# Nanobody replacements at the surface of a MazG-like domain

## The target and its site

The target is a protein from an unclassified Methylobacterium, annotated as containing a putative MazG NTP pyrophosphohydrolase catalytic core domain. The binder is a nanobody (VHH).

Target sequence: MTERDAGYLQALADVQGEVRKTVQDPSTSREGRLELLGVLSFLSDLVDVKVRAYHDEAAASTFAEDRWEREP

Starting nanobody: QVQLQESGGGLVQAGGSLRLSCAKSGRSFSTNVMGWFRQAPGKEREFVAAIIWRDGITNYADSVKGRFTILRDKGMNTAYLQMNSLEPEDTAVYYCAAGRYYSESGRSYDFWGQGTQVTVSS

This is the structural model for those sequences.
Amino acid sequence: MTERDAGYLQALADVQGEVRKTVQDPSTSREGRLELLGVLSFLSDLVDVKVRAYHDEAAASTFAEDRWEREP
Amino acid sequence: QVQLQESGGGLVQAGGSLRLSCAKSGRSFSTNVMGWFRQAPGKEREFVAAIIWRDGITNYADSVKGRFTILRDKGMNTAYLQMNSLEPEDTAVYYCAAGRYYSESGRSYDFWGQGTQVTVSS
């Protein structure tokens, strides 16, 4: 995982944390809570997409390195 | 591709409890939210509860808050709805749903189970 990808994921986690705090705050209105739950689920989707791309990239790099080492 | 299968419905007396299960199978790529809806005869389908899968954050319809609990088991790809203090007004077909984005509208959910009947007698 690149330094850029790690920074991206950390930023998403930080925003999720702040949104979650507001969602759980008793003073947040019902309508506000519902909208923020939508935002929270959207942020979760962005994390899932990035994590999946990282796994695909890591698998490809490992396979390519193995093939290179075996082939003259 | 994604299939949702509800189970655990049945007949129960008022004040009783039931636990519904919703097992997710097949390829999953847009299921950040799992939820429960219900539809009584002659009424529109209504939101019951939902959980944001990664966070575990839940939300409930006012009519069930304090009585129902939505739970998840990531290892088994299963959501549950624990229903306590059941009332005759809870009688309905309960549907499990899964989607990308949280909403109380059923239109936001891409995958649906076939439903399980819950009947609460006096």

The starting design sits on a helical surface where the target's nonpolar L34, L37, L40 and F42 lie around S41, flanked by the charged R20, R30, R33 and D45. Residues are numbered sequentially along each chain, not by an antibody scheme. All structures and binding outcomes here are computed, and none has been measured. Each trial modifies the running best, which is initially the starting nanobody.

## The loops around target S41 and the CDR1 flank

Trial 1 evaluates I52W+Y102H. Binder I52, in CDR2, rests against target L37, L40 and S41, while Y102, in CDR3, touches L37 and makes a backbone hydrogen bond to S41. The variant is predicted to be a looser binder than the running best and has no reliable pose. Tryptophan may be too bulky, or histidine too polar beside leucine.

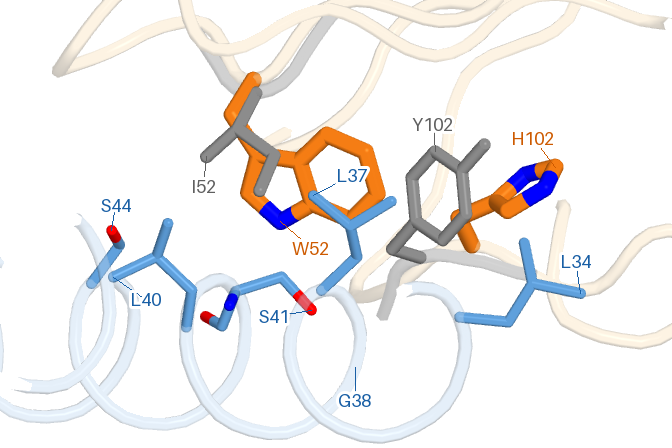
I52W+Y102H is overlaid on the earlier pose near target L37, L40 and S41, with old side chains gray, new ones orange and target residues blue. Dashes in these pictures mark polar contacts in a single prediction; only those that persist from model to model count as bonds in the text.

Trial 2 introduces G26L+F29L into CDR1, where G26 has no persistent target contact and F29 only grazes target R52. Predicted affinity stays about the same, and the pair is not kept. L26 makes no lasting contact, L29 brushes target D48, and binder T58 loses its backbone hydrogen bond to target R33. Both positions seem peripheral in this pose.

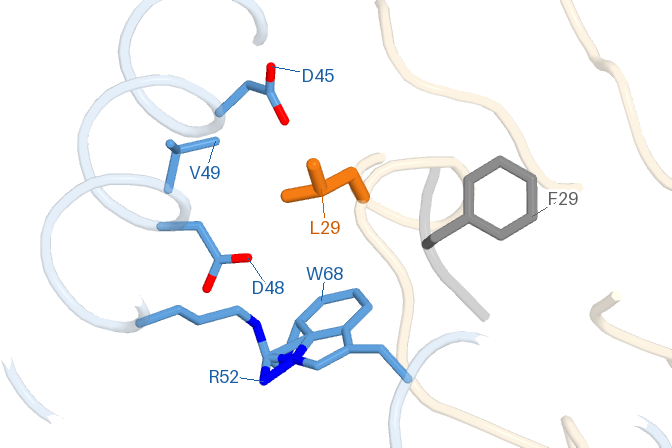
F29L is shown near target D48, V49 and R52.

Trial 3 makes Y102F alone, removing the hydroxyl from the ring that lies on target L37. Relative to the running best, it is predicted to bind better, and it is carried forward. F102 keeps the L37 contact and the backbone hydrogen bond to S41, and also reaches target L34. The less polar ring plausibly settles better between the leucines in this version of the loop.

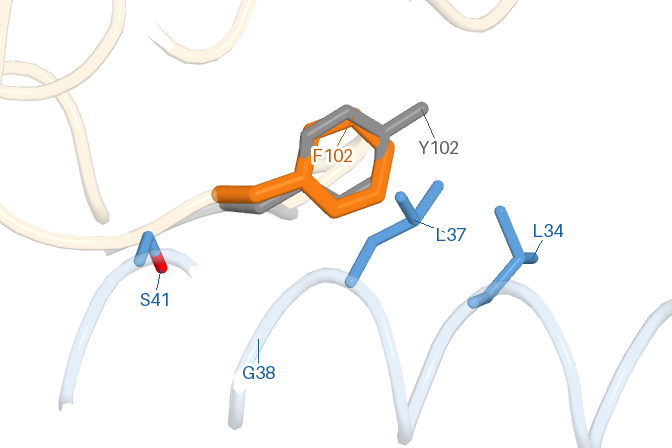
Y102F is shown beside target L34, L37, G38 and S41.

Trial 4 tests R100Y+Y101K in CDR3. R100 forms a salt bridge with target D45, and Y101 lies against target F42. The result is a looser predicted binder, with no dependable pose. Giving up the charge pair and putting lysine beside an aromatic ring could each contribute.

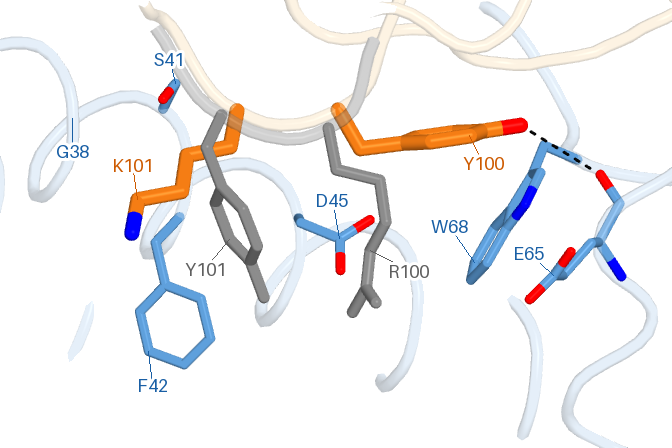
R100Y+Y101K is shown near target F42 and D45.

Trial 5 introduces Y101F+F102T at the neighbouring rings that cover target F42, L34 and L37. Predicted affinity falls sharply, and the binder cannot be placed with confidence. The more drastic chemical change is at 102, where threonine probably covers too little of the leucines, but neither replacement is isolated.

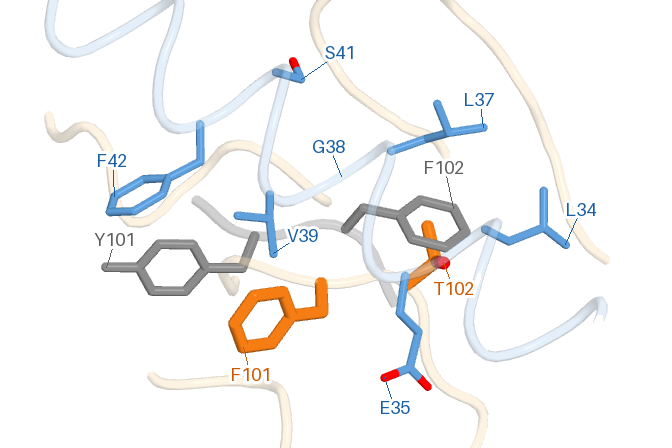
Y101F+F102T is shown near target L34, L37, S41 and F42.

## CDR1 and CDR2 at the charged borders

Trial 6 makes N32D in CDR1, where the asparagine touches target D45 and hydrogen bonds to it. The variant is predicted to bind worse than the running best, and its pose is uncertain. Aspartate has nearly the same shape, so the likely cause is the exchange of a hydrogen bond donor for a negative charge next to an acidic target residue.

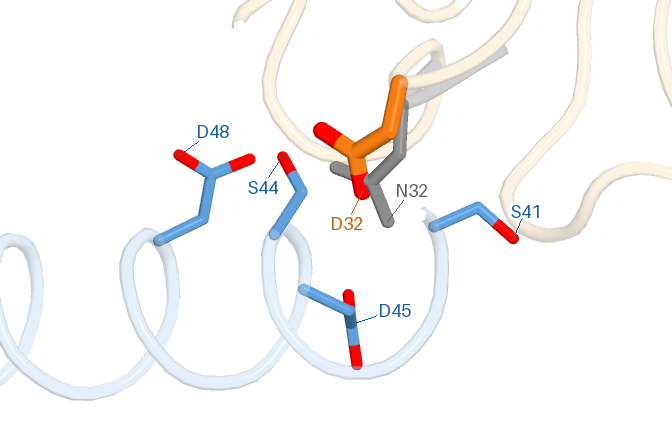
N32D is shown near target S41, S44, D45 and D48.

Trial 7 evaluates F29L alone, with F29 now resting against target R52. The variant is predicted to be about as tight a binder as the running best, which stays unchanged. L29 makes the same contact, suggesting that it does not require an aromatic ring.

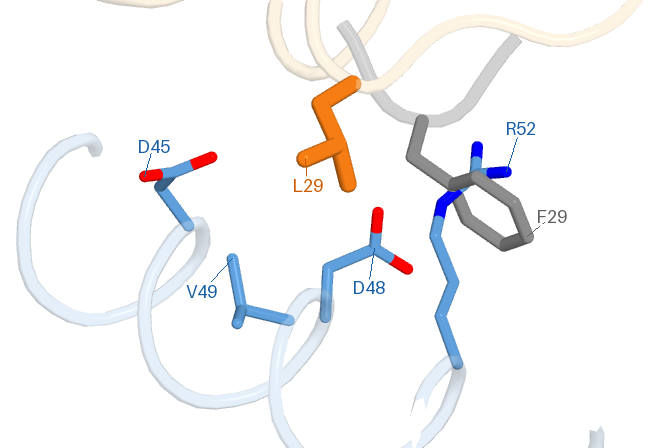
F29L is shown beside target D48 and R52.

Trial 8 introduces D55F into CDR2, where D55 lies against target R20 and forms a salt bridge with it. Predicted affinity drops steeply, and no credible pose emerges. Although a phenyl ring can stack on arginine, this site appears to need the small, oppositely charged side chain.

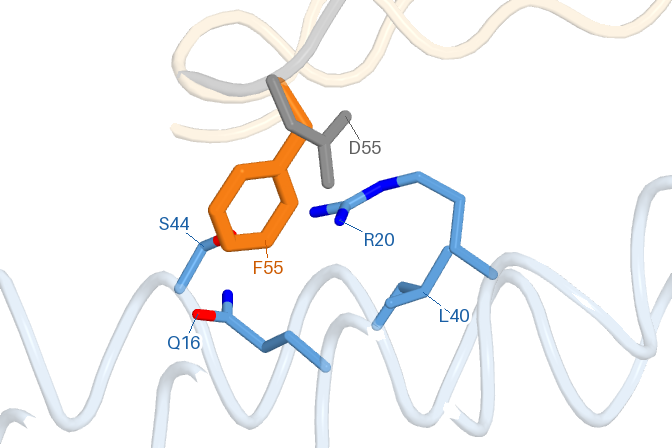
D55F is overlaid on the earlier pose near target Q16, R20 and L40.

Trial 9 combines G26L+I57V. G26 has no stable contact, while I57, in CDR2, touches target R20 and L40. The pair is predicted to bind better than the running best and is carried forward. L26 still has no stable contact and V57 keeps the same partners, so the contacts do not explain the gain. The neutral result of trial 2, which included G26L, hints at a role for valine, but I57V is never tested alone.

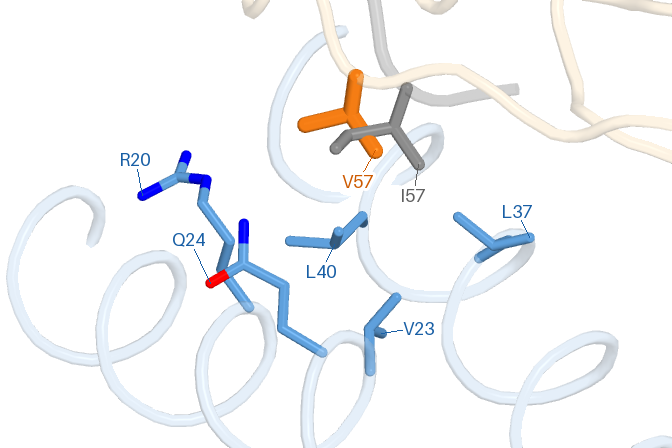
I57V is shown beside target R20, L37 and L40.

## CDR3 and its neighbours along the helical face

Trial 10 tests R27Q+F102R. R27, in CDR1, just reaches target W68, while F102 covers target L34, L37 and G38 and makes its backbone hydrogen bond to S41. The variant is a much looser predicted binder and lacks a reliable pose. Arginine at 102 would put a charge on a nonpolar patch near target R33, a plausible cause, though R27Q may contribute.

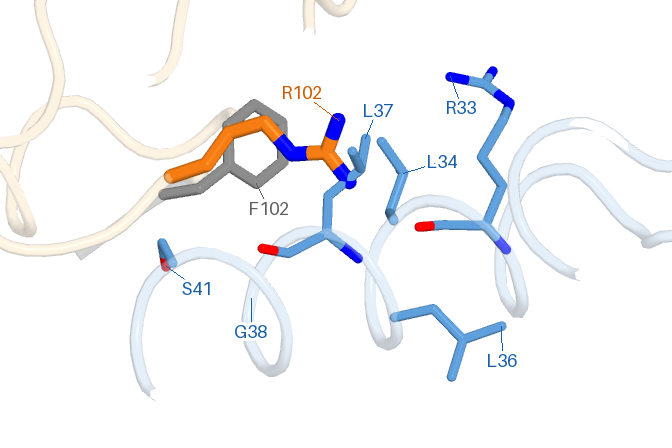
F102R is overlaid on the earlier pose near target R33, L34, L37 and G38.

Trial 11 introduces R54Y+D55L into CDR2. R54 touches target V47 and forms a salt bridge with D48, while D55 pairs with target R20. Predicted affinity is greatly reduced, and the pose is unresolved. Neither new side chain can form a salt bridge. The loss agrees with D55F, but the separate cost of replacing R54 is unknown.

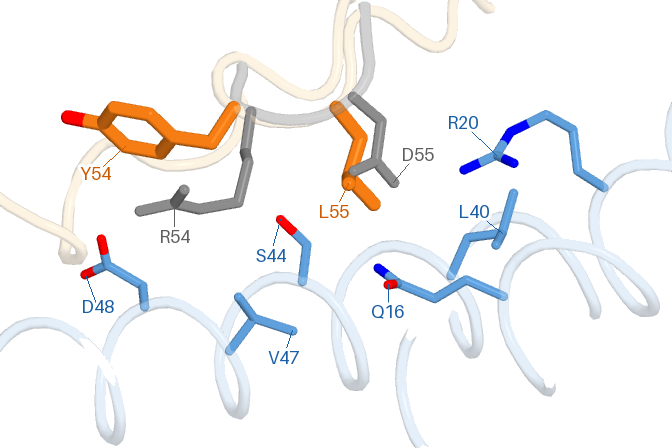
R54Y+D55L is overlaid on the earlier pose near target R20, V47 and D48.

Trial 12 makes Y101P, replacing the ring that leans on target F42. The variant is predicted to bind far worse than the running best, without a trustworthy pose. Proline removes the aromatic surface and restricts the backbone, which may also displace the adjacent binder residues R100 and F102.

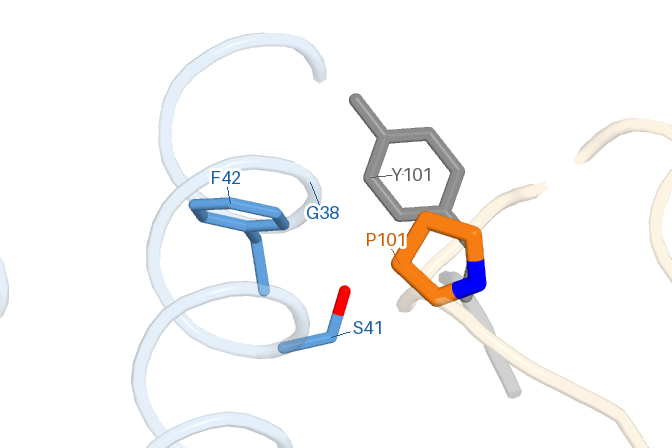
Y101P is overlaid on the earlier pose near target G38, S41 and F42.

Trial 13 evaluates F102Y, restoring the hydroxyl to the ring that covers target L34, L37 and G38. The result is a looser predicted binder. Y102 retains L37 and the backbone hydrogen bond to S41 but loses L34 and G38. This mirrors trial 3 and supports the inference that, with the rest of CDR3 unchanged, phenylalanine fits the patch more closely.

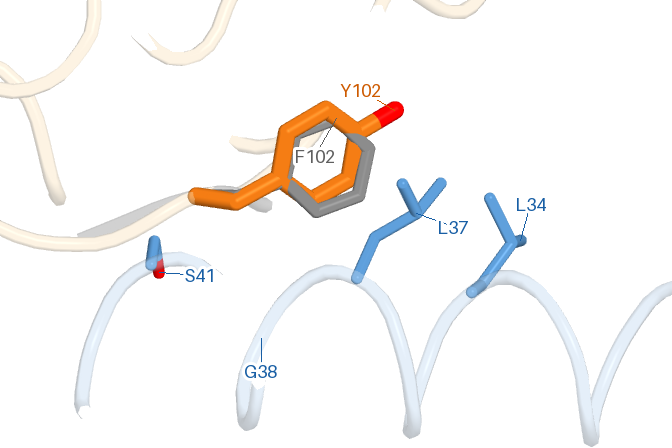
F102Y is shown beside target L34, L37, G38 and S41.

Trial 14 introduces Y101F+G106P into CDR3, where Y101 touches target F42 and G106 has no sustained contact. Predicted affinity rises, and both replacements are carried forward. F101 keeps F42 and also meets target D45, while P106 forms no steady contact. Closer ring packing or a stiffer loop could be responsible. Since Y101F is tolerated here, F102T becomes the likelier cause of the loss in trial 5.

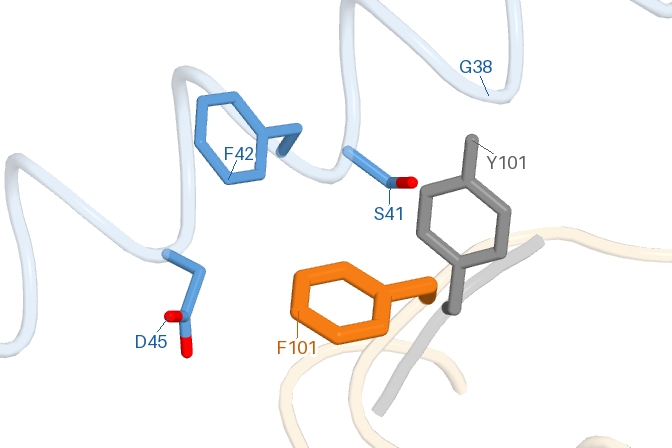
Y101F is shown beside target F42 and D45.

Trial 15 combines N59M+F102V. N59, in CDR2, touches target L37, and F102 lies on L34 and L37 with its backbone bonded to S41. The pair is predicted to bind far worse than the running best, and no convincing pose is found. Valine, like threonine, may be too short to stand in for the ring, although the effect of methionine cannot be separated.

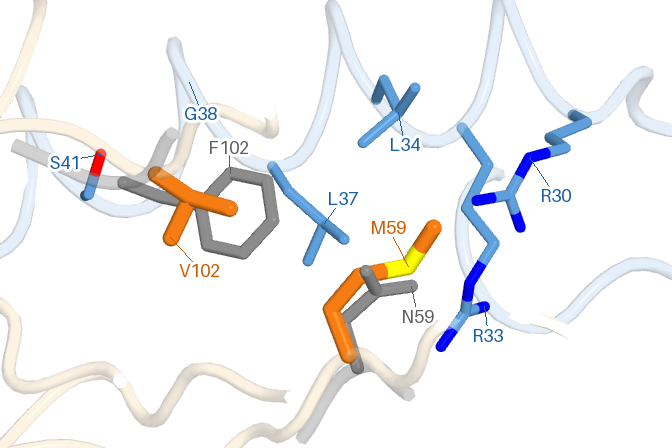
N59M+F102V is shown near target R33, L34 and L37.

Trial 16 tests G99T+F102Y in CDR3. G99 has no persistent contact, and F102 again covers target L34 and L37. The variant is a tighter predicted binder and becomes the running best. T99 makes no steady contact, and Y102 gives up L34 while keeping L37 and the backbone hydrogen bond to S41. New interactions appear in CDR1, where R27 bonds backbone to backbone with target E69, and S28 both touches and hydrogen bonds to E69.

Because F102Y alone was unfavorable in trial 13, T99 may be reshaping the loops in a way that outweighs or removes that cost. However, the binder has also acquired Y101F+G106P since then, so the gain cannot be assigned to G99T alone.

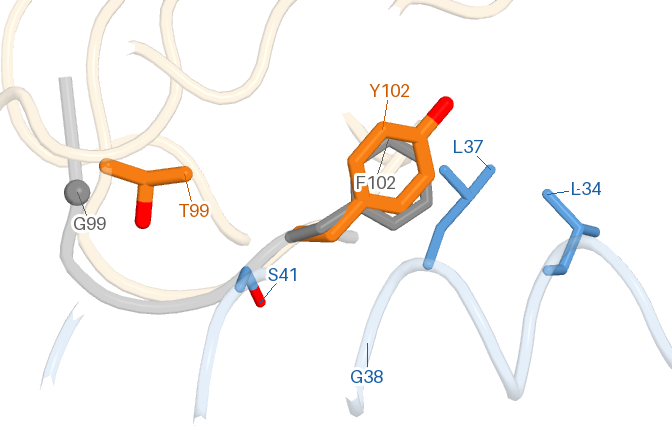
G99T+F102Y is shown with target L34, L37, G38 and S41.

## The resulting complex

The best design overall comes from trial 16. It carries G26L+I57V+G99T+Y101F+G106P, with position 102 back at its original tyrosine. It is predicted to bind far better than the starting nanobody, and its modelled interface is moderately confident.

Final nanobody: QVQLQESGGGLVQAGGSLRLSCAKSLRSFSTNVMGWFRQAPGKEREFVAAIIWRDGVTNYADSVKGRFTILRDKGMNTAYLQMNSLEPEDTAVYYCAATRFYSESPRSYDFWGQGTQVTVSS

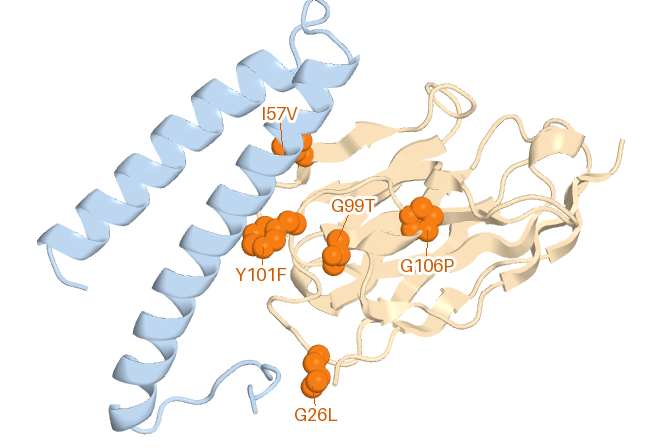
The whole final complex is shown with the target pale blue, the binder pale orange and side chains that differ from the start as orange spheres.

## What the target wants from a binder

The predictions favor aromatic rings at binder positions 101 and 102, over target F42 and the L34/L37 patch. Phenylalanine or tyrosine serves at 101. At 102, phenylalanine is preferred in direct comparisons, although tyrosine appears in the best design alongside T99, and both keep the backbone hydrogen bond to target S41. Modest aliphatic side chains, I52 and V57, cover target L40.

Around this core, the predictions favor complementary charges: binder D55 with target R20, R54 with D48, and R100 with D45. Only D55 is tested alone, and a further pair, binder E104 with target R30, is present but untested. Position 32 suits a neutral hydrogen bonding side chain, with N32 bonding to target S44 and the S41 backbone in the final model. CDR1 also reaches the target loop at W68 and E69. T99 and P106 may help through loop shape, though neither is isolated.

The clearest replacements to avoid are an acid at 32, phenylalanine in place of D55, and proline at 101. Paired replacements also argue, less directly, against tryptophan at 52, lysine at 101, loss of the arginines at 54 and 100, and histidine, arginine or short side chains at 102.